Substitutions in a minibinder against a surface-adhesin protein E-like domain

The target is a surface-adhesin protein E-like domain-containing protein from Gammaproteobacteria.

Target sequence: MKKLLVLLFSLLLSFNSHAEWFRVGESTAGYVAYYEIDTVKEHGGYVYYWVMLDYLIPTEDGDMSASRYLQGECEVGRVKTLSMIFYKQPMGKGESETYNPPPEWDYPAPGSLLGVTTNYVCNYLNQDG

Starting binder: MSEEFDRVVLEMYDLLRNGIMSAEEIVKILESAAESASGEERDFWKAVLSIFKKMVPFLEPVP

A model of the two together, with the target as the first chain:
């Protein structure tokens, strides 16, 4: 195997990993929520997207942001968390720790950060429908 | 993390999202469990508390 091809492939993956976050809103507690525009996918009647939460103030464990990868069902208004990542810097930067909870359906309140973000993603995909 | 850890974390999250207990009440219970334990048991409860606290902000309301 050519080591150059592996290096070029790795470089391309790194080059394509820059996230573009759309700001969804801010909670009364000061948490700011985003979703990642370029990675929203629709497959099999579900939507798949990253939500980012920026904590403005570090948690007791020193986390400054967190992301959650979600499978959403827009017609029902439910989501399933596929992965969570906690970061030591804002906006998904720095050292991180991953937690993969058991995948169970959640019915977020429409006015919560999760609920509002899911509605934005669902409406984004349906703008041309 | 172990299956037991995941089940406990999910149970705490369910208590919160179903309105059975407040986040503050759950945190106090988890803190008490950690303070009462030692060694690996204390580490377990501290880890549950840590993950729970990180999950709660996603449920915050937007004005």
């Amino acid at each position: 195997m050519k080591k150059l091809l592996v290096l070029l492939f790795s470089l391309l993956l790194s080059f394509n990993s820059h996230a573009e976050w759309f700001r969804v809103g801010e909670s009364t507690a000061g948490y700011v929520a985003y979703y990642e525009i370029d990675t929203v996918k629709e497959h099999g009647g579900y939507v798949y997207y990253w939500v980012m939460l920026d904590y403005l103030i570090p948690t007791e464990d020193g986390d400054m942001s967190a992301s959650r990868y979600l499978q959403g069902e827009c017609e029902v208004g439910r989501v399933k968390t596929l992965s969570m990542i906690f970061y030591k810097q804002p906006m998904g930067k720095g050292e991180s720790e991953t937690y993969n909870p058991p995948p169970e359906w959640d019915y977020p309140a429409p006015g919560s950060l999760l609920g509002v973000t899911t509605n934005y993603v669902c409406n984004y995909l349906n703008q041309d429908g | 993390m172990s299956e037991e850890f995941d089940r406990v974390v999910l149970e705490m999250y369910d208590l919160l999202r179903n309105g059975i207990m407040s986040a503050e009440e759950i945190v106090k219970i988890l803190e008490s469990a950690a303070e009462s334990a030692s060694g690996e048991e204390r580490d377990f409860w501290k880890a549950v508390l840590s993950i729970f606290k990180k999950m709660v902000p996603f449920l915050e309301p937007v004005p």

All structures and outcomes here are computational predictions, not measurements.

The first mutant combines D6E, D14R, S50I and P63N. Binder Asp6 hydrogen-bonds to target Tyr99, Asp14 has no steady partner, Ser50 hydrogen-bonds to target Asp61, and Pro63 rests on target Ser27 and Thr28. The substitutions greatly strengthen predicted binding, and this becomes the working design. Arg14 forms a salt bridge with target Glu104, Asn63 makes a backbone hydrogen bond with target Glu26, and Glu6 and Ile50 trade hydrogen bonding for packing. Reversing a negative charge near an acidic residue plausibly helps, though no substitution is tested alone.

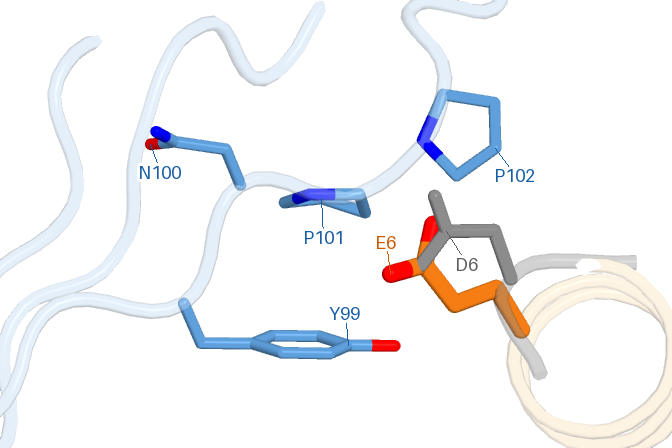
D6E beside target Tyr99 and Pro102, with the old side chain gray, the new one orange and the target blue. The close-ups each come from a single predicted structure, whose polar contacts are dashed; the discussion ignores those that don't recur across predictions.

Next come F5Y, M55R and E60Q. Binder Phe5 grazes target Tyr99, Met55 lies on target Met84 and bonds through its backbone to Arg68, and the binder's Glu60 touches target Ser27, Tyr31 and Leu113. Predicted affinity turns out far lower, and the mutant is dropped. No reliable complex emerges, but placing an arginine near the target's own Arg68 is one possible cause.

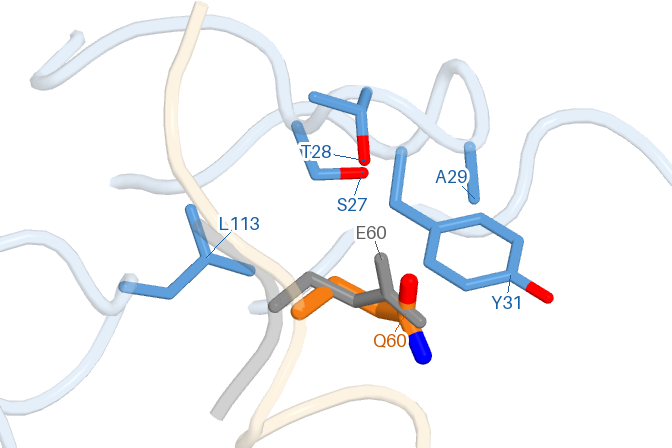
E60Q with target Ser27, Tyr31 and Leu113.

Another mutant carries F5L, E6R and K54E. Binder Phe5 and Glu6 sit by target Tyr99, while Lys54 forms salt bridges with target Asp61 and Asp63. Next to the working design, it is predicted to bind much worse and is set aside. Its placement is uncertain, although a glutamate facing those aspartates would be expected to repel them.

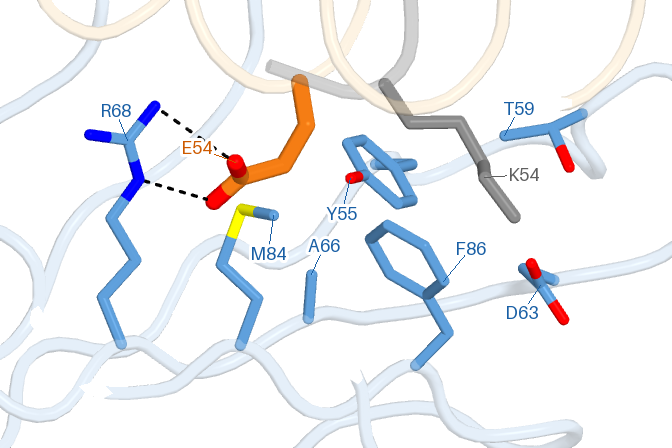
K54E with target Tyr55, Asp63 and Phe86.

R14H, R17Y, P57W and L59S follow. Binder Arg14 and Arg17 pair with target Glu104 and Asp106, Pro57 contacts target Tyr31, Leu53 and Tyr55, and Leu59 brushes target Leu114. The computed comparison goes heavily against the mutant, so the working design stays. Without a trustworthy structure, lost charge pairing and crowding by tryptophan are only guesses.

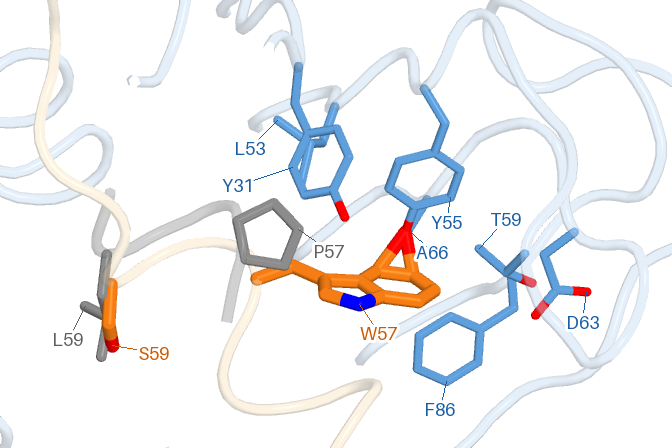
P57W and L59S with target Tyr31, Leu53 and Tyr55.

Now consider I51R, P57A and E60A. Binder Ile51 leans on target Tyr99, Pro57 on the patch around target Tyr31, and the binder's Glu60 on target Ser27 and Tyr31. Together they greatly improve predicted binding, and all enter the working design. Arg51 keeps Tyr99, reaches target Phe86 and forms a salt bridge with target Glu97. Both alanines still touch Tyr31, and Ala60 retains the backbone bond to target Leu113. Likely contributors are better charge matching and the removal of a proline from the binder's third helix.

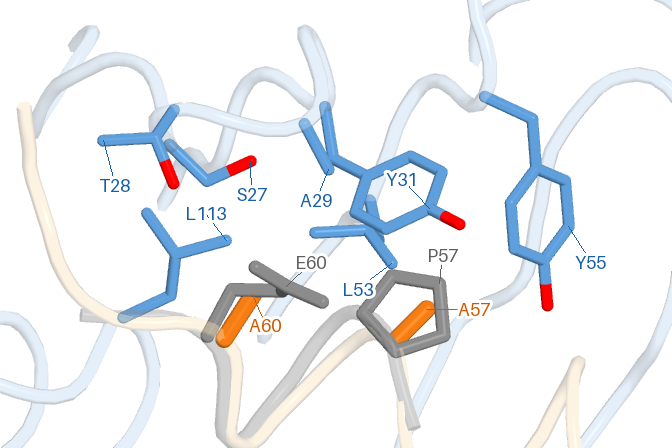
E60A and P57A with target Tyr31, Tyr55 and Leu113.

The next mutant has K54L, F58D and V62E. Binder Lys54 holds the target's aspartates, Phe58 fills a pocket lined by target Val51, Leu53, Ala66, Arg68 and Met84, and Val62 sits on target Leu113 and Val116. The result is probably a far looser binder, by prediction, and is discarded. No dependable arrangement is found, perhaps because charges now face largely nonpolar surfaces while the lysine's charge is gone.

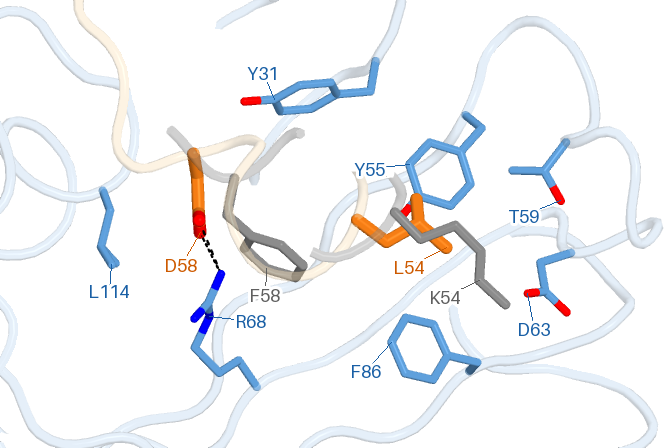
F58D and K54L with target Tyr55, Asp63, Arg68 and Leu114.

M1D and R17V come next. Binder Met1 has no steady contact at this stage, whereas Arg17 forms salt bridges with target Glu104 and Asp106. The pair weakens predicted binding and is not kept. Asp1 finds no partner, and Val17 merely touches Asp106, so the lost charge pairing is the likelier explanation.

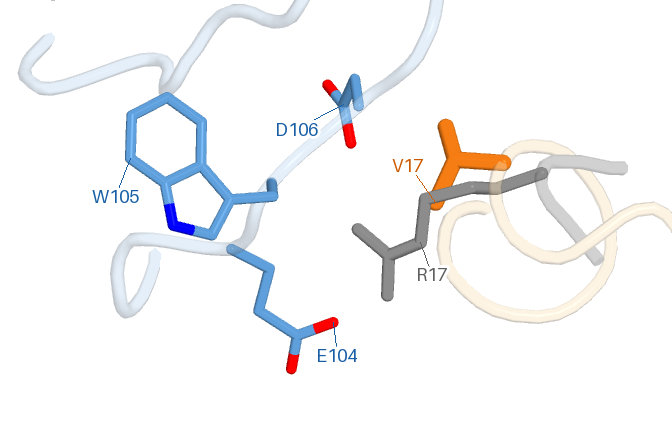
R17V with target Glu104, Trp105 and Asp106.

Then come Y13F and F58L. Binder Tyr13 lightly touches target Arg68 and Asp106, and Phe58 occupies its pocket. Modelled affinity is much lower, leaving the working design unchanged. Phe13 has no steady contact. Leu58 reaches target Leu113 and Leu114 but loses Ala66, Ser67 and Met84, suggesting that it fills the pocket less completely than a ring does.

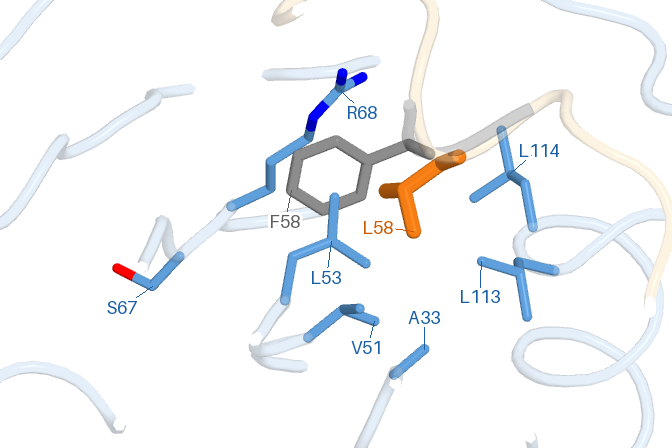
F58L with target Val51, Leu53, Arg68 and Leu114.

The following mutant pairs V9L with L59F. Binder Val9 only skims target Tyr99, and Leu59 rests on target Leu114. It is predicted to bind better than the working design and replaces it. Leu9 remains peripheral, but Phe59 spreads across target Asp106, Pro108 and Leu114, and binder Tyr13 regains a hydrogen bond to Asp106. The broader aromatic contact probably accounts for much of the gain.

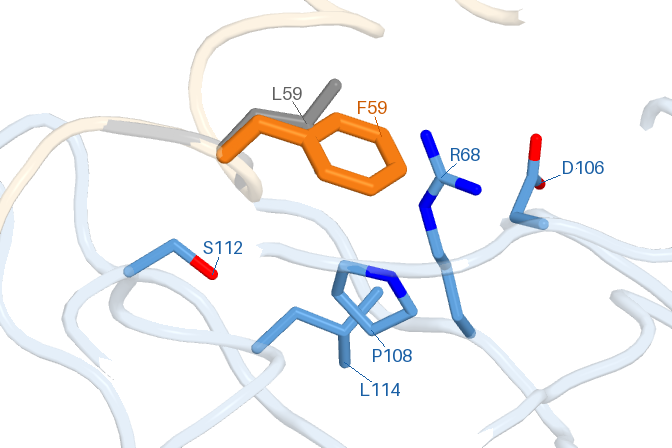
L59F with target Asp106, Pro108 and Leu114.

L10D, R14E, K54R and A57E are tried together. Binder Leu10 touches target Pro102, Arg14 and Lys54 hold their salt bridges, and Ala57 lies against target Tyr31 and Tyr55. The modelled comparison favors the working design, which stays. Asp10 and Glu57 gain hydrogen bonds to target Tyr99 and Tyr31, respectively, but Glu14 sits near the like-charged target Glu104. Arg54, although positive, loses the salt bridges to target Asp61 and Asp63, so geometry appears to matter alongside charge.

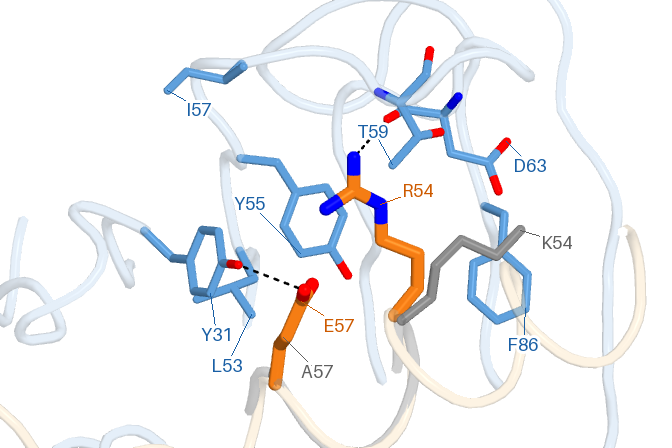
K54R and A57E with target Tyr31, Tyr55 and Asp63.

Next are Y13M, R17Y, A57S and N63S. Binder Tyr13 hydrogen-bonds to target Arg68 and Asp106, Arg17 engages target Glu104 through Asp106, Ala57 meets target Tyr31 and Tyr55, and Asn63 bonds to target Glu26. These substitutions sharply reduce predicted binding and are rejected. Met13 loses contact, Tyr17 offers a hydrogen bond in place of salt bridges, and Ser57 no longer reaches Tyr55. Ser63 keeps the backbone bond, so the losses around Asp106 look more important.

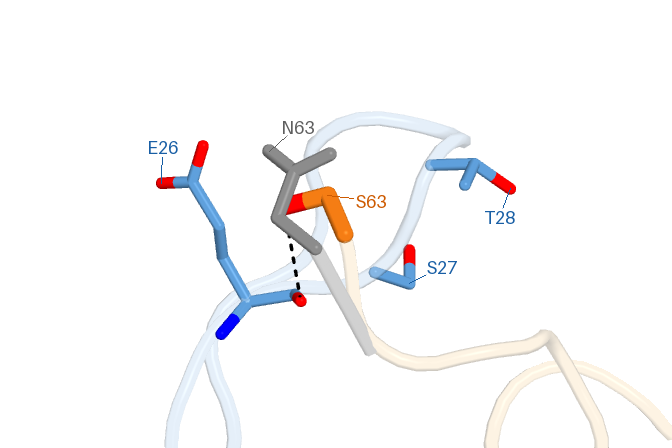
N63S with target Glu26, Ser27 and Thr28.

K54S and A60W make up another mutant. Besides its salt bridges, binder Lys54 lies along target Tyr55, Thr59 and Phe86, while Ala60 touches target Tyr31. This is likely a much looser binder according to the prediction, and it is not adopted. Ser54 hydrogen-bonds to Tyr55 but no longer engages the aspartates, and Trp60 contacts target Ala29 instead of Tyr31. Either the missing charge or the added bulk could be responsible.

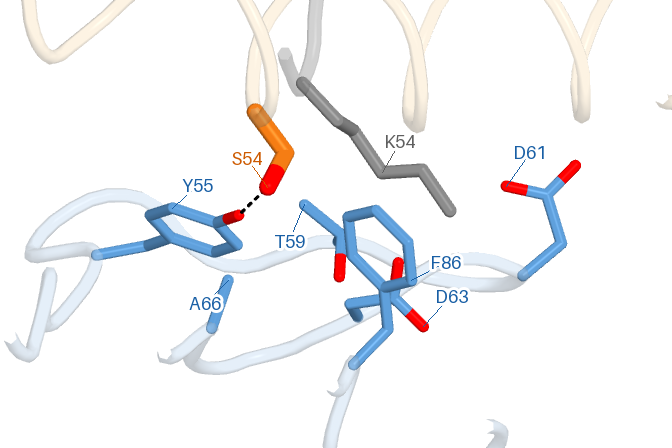
K54S with target Tyr55, Asp61, Asp63 and Phe86.

F58M and V62Y alter the binder's pocket residue and its neighbor in the tail, which rests on target Ser112, Leu113 and Val116. They greatly weaken predicted binding, and neither is retained. Tyr62 adds contacts with target Val24 and Gly25, but Met58, like leucine before it, loses target Ala66, Ser67 and Met84. This again suggests that the pocket prefers the phenyl ring.

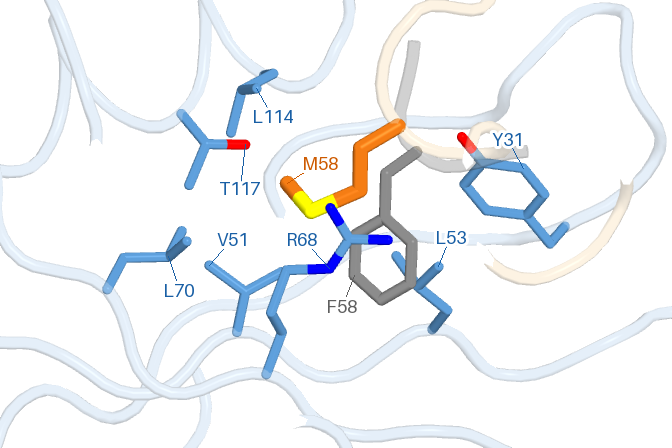
F58M with target Val51, Leu53, Arg68 and Leu114.

M1Q and F59Y follow. Binder Met1 now touches target Tyr99, and Phe59 covers target Asp106, Pro108 and Leu114. Predicted affinity comes out lower, so the working design stands. Gln1 has no steady partner. Tyr59 hydrogen-bonds to Asp106 but leaves Pro108, and binder Tyr13 loses its own bond to Asp106. The new hydroxyl may simply displace an existing interaction.

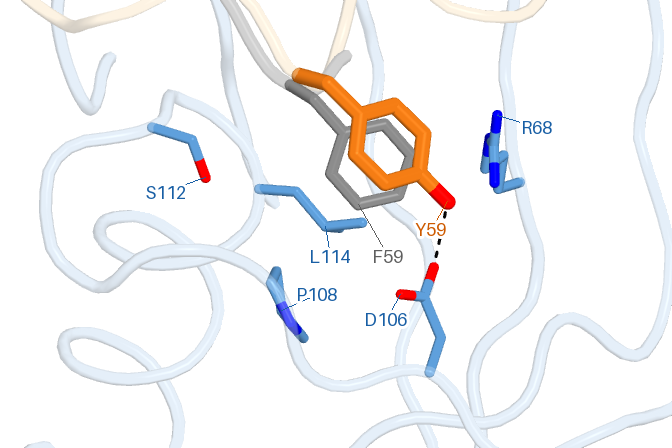
F59Y with target Asp106, Pro108 and Leu114.

The next set is Y13R, R51W and P61G. Binder Tyr13 links target Arg68 and Asp106, Arg51 pairs with target Glu97, and Pro61 makes only glancing contacts. Against the working design, the mutant is expected to bind far worse and is dropped. The complex cannot be modelled reliably, leaving repulsion by Arg68, a lost salt bridge and a floppier tail as possibilities.

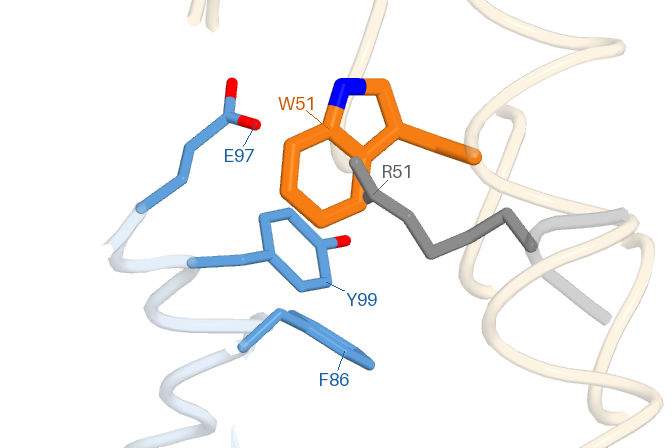
R51W with target Phe86, Glu97 and Tyr99.

Another mutant introduces L10N, R17E and K53E. Binder Leu10 touches target Pro102, Arg17 pairs with target Glu104 and Asp106, and Lys53 with the target's Glu60. It comes out worse in the prediction and is not carried forward. Asn10 gains a hydrogen bond to target Tyr99, but Glu17 lies near the negative Asp106 and Glu53 loses contact. The charge reversals probably outweigh the new bond.

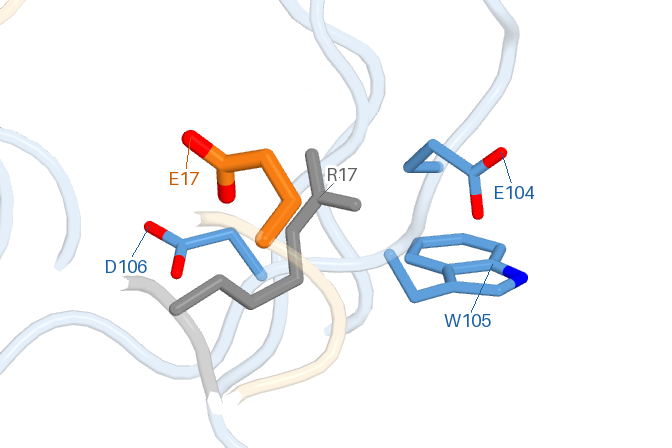
R17E with target Glu104, Trp105 and Asp106.

Y13T, R14N, F59V and A60N come next. Binder Tyr13 and Phe59 both meet target Asp106, Arg14 pairs with target Glu104, and Ala60 touches target Tyr31. They greatly reduce modelled binding and are discarded. Thr13 and Asn14 make no steady contact, Val59 only grazes target Ser112, and Asn60 keeps just the backbone bond to target Leu113. The shorter side chains at 13, 14 and 59 apparently fall short of their partners.

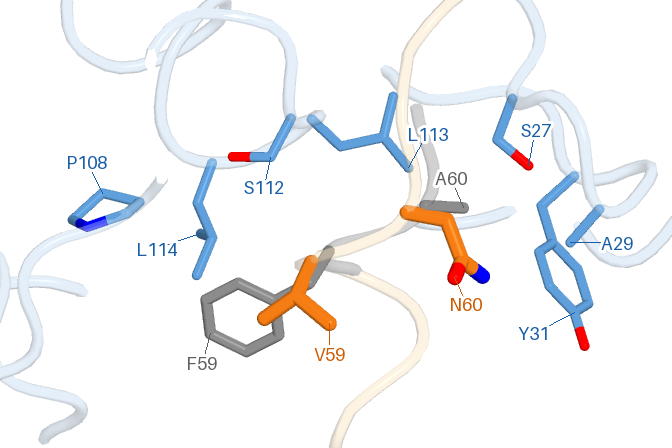
A60N and F59V with target Tyr31, Pro108, Leu113 and Leu114.

The best design overall carries D6E, V9L, D14R, S50I, I51R, P57A, L59F, E60A and P63N. It has a confidently modelled interface and is predicted to bind far better than the starting binder.

Final binder: MSEEFERVLLEMYRLLRNGIMSAEEIVKILESAAESASGEERDFWKAVLIRFKKMVAFFAPVN

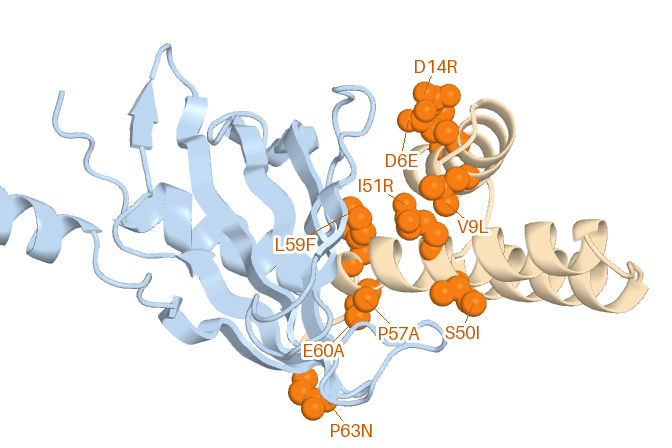
The final complex, with the target pale blue, the binder pale orange and the substituted side chains as orange spheres.

The predictions favor aromatic anchors flanked by positive charge, though every substitution was tested in combination. Binder Phe58 fills the pocket around target Val51, Leu53 and Met84, Phe59 covers target Pro108 and Leu114, and Tyr13 hydrogen-bonds to target Arg68 and Asp106. Arginines at binder positions 14, 17 and 51 meet target Glu104, Asp106 and Glu97, while lysines at 53 and 54 meet target Glu60, Asp61 and Asp63. Alanine suits binder positions 57 and 60, beside target Tyr31, and the tail bonds through its backbone to target Leu113, Gly111 and Glu26.

The predictions disfavor replacing the aromatic anchors, neutralizing or reversing those positive charges, and adding bulk at 57 or 60. Even conservative swaps, such as arginine at 54 or tyrosine at 59, appear in mutants predicted to bind worse, and a new hydrogen bond does not seem to repay lost salt bridges or a poorly filled pocket.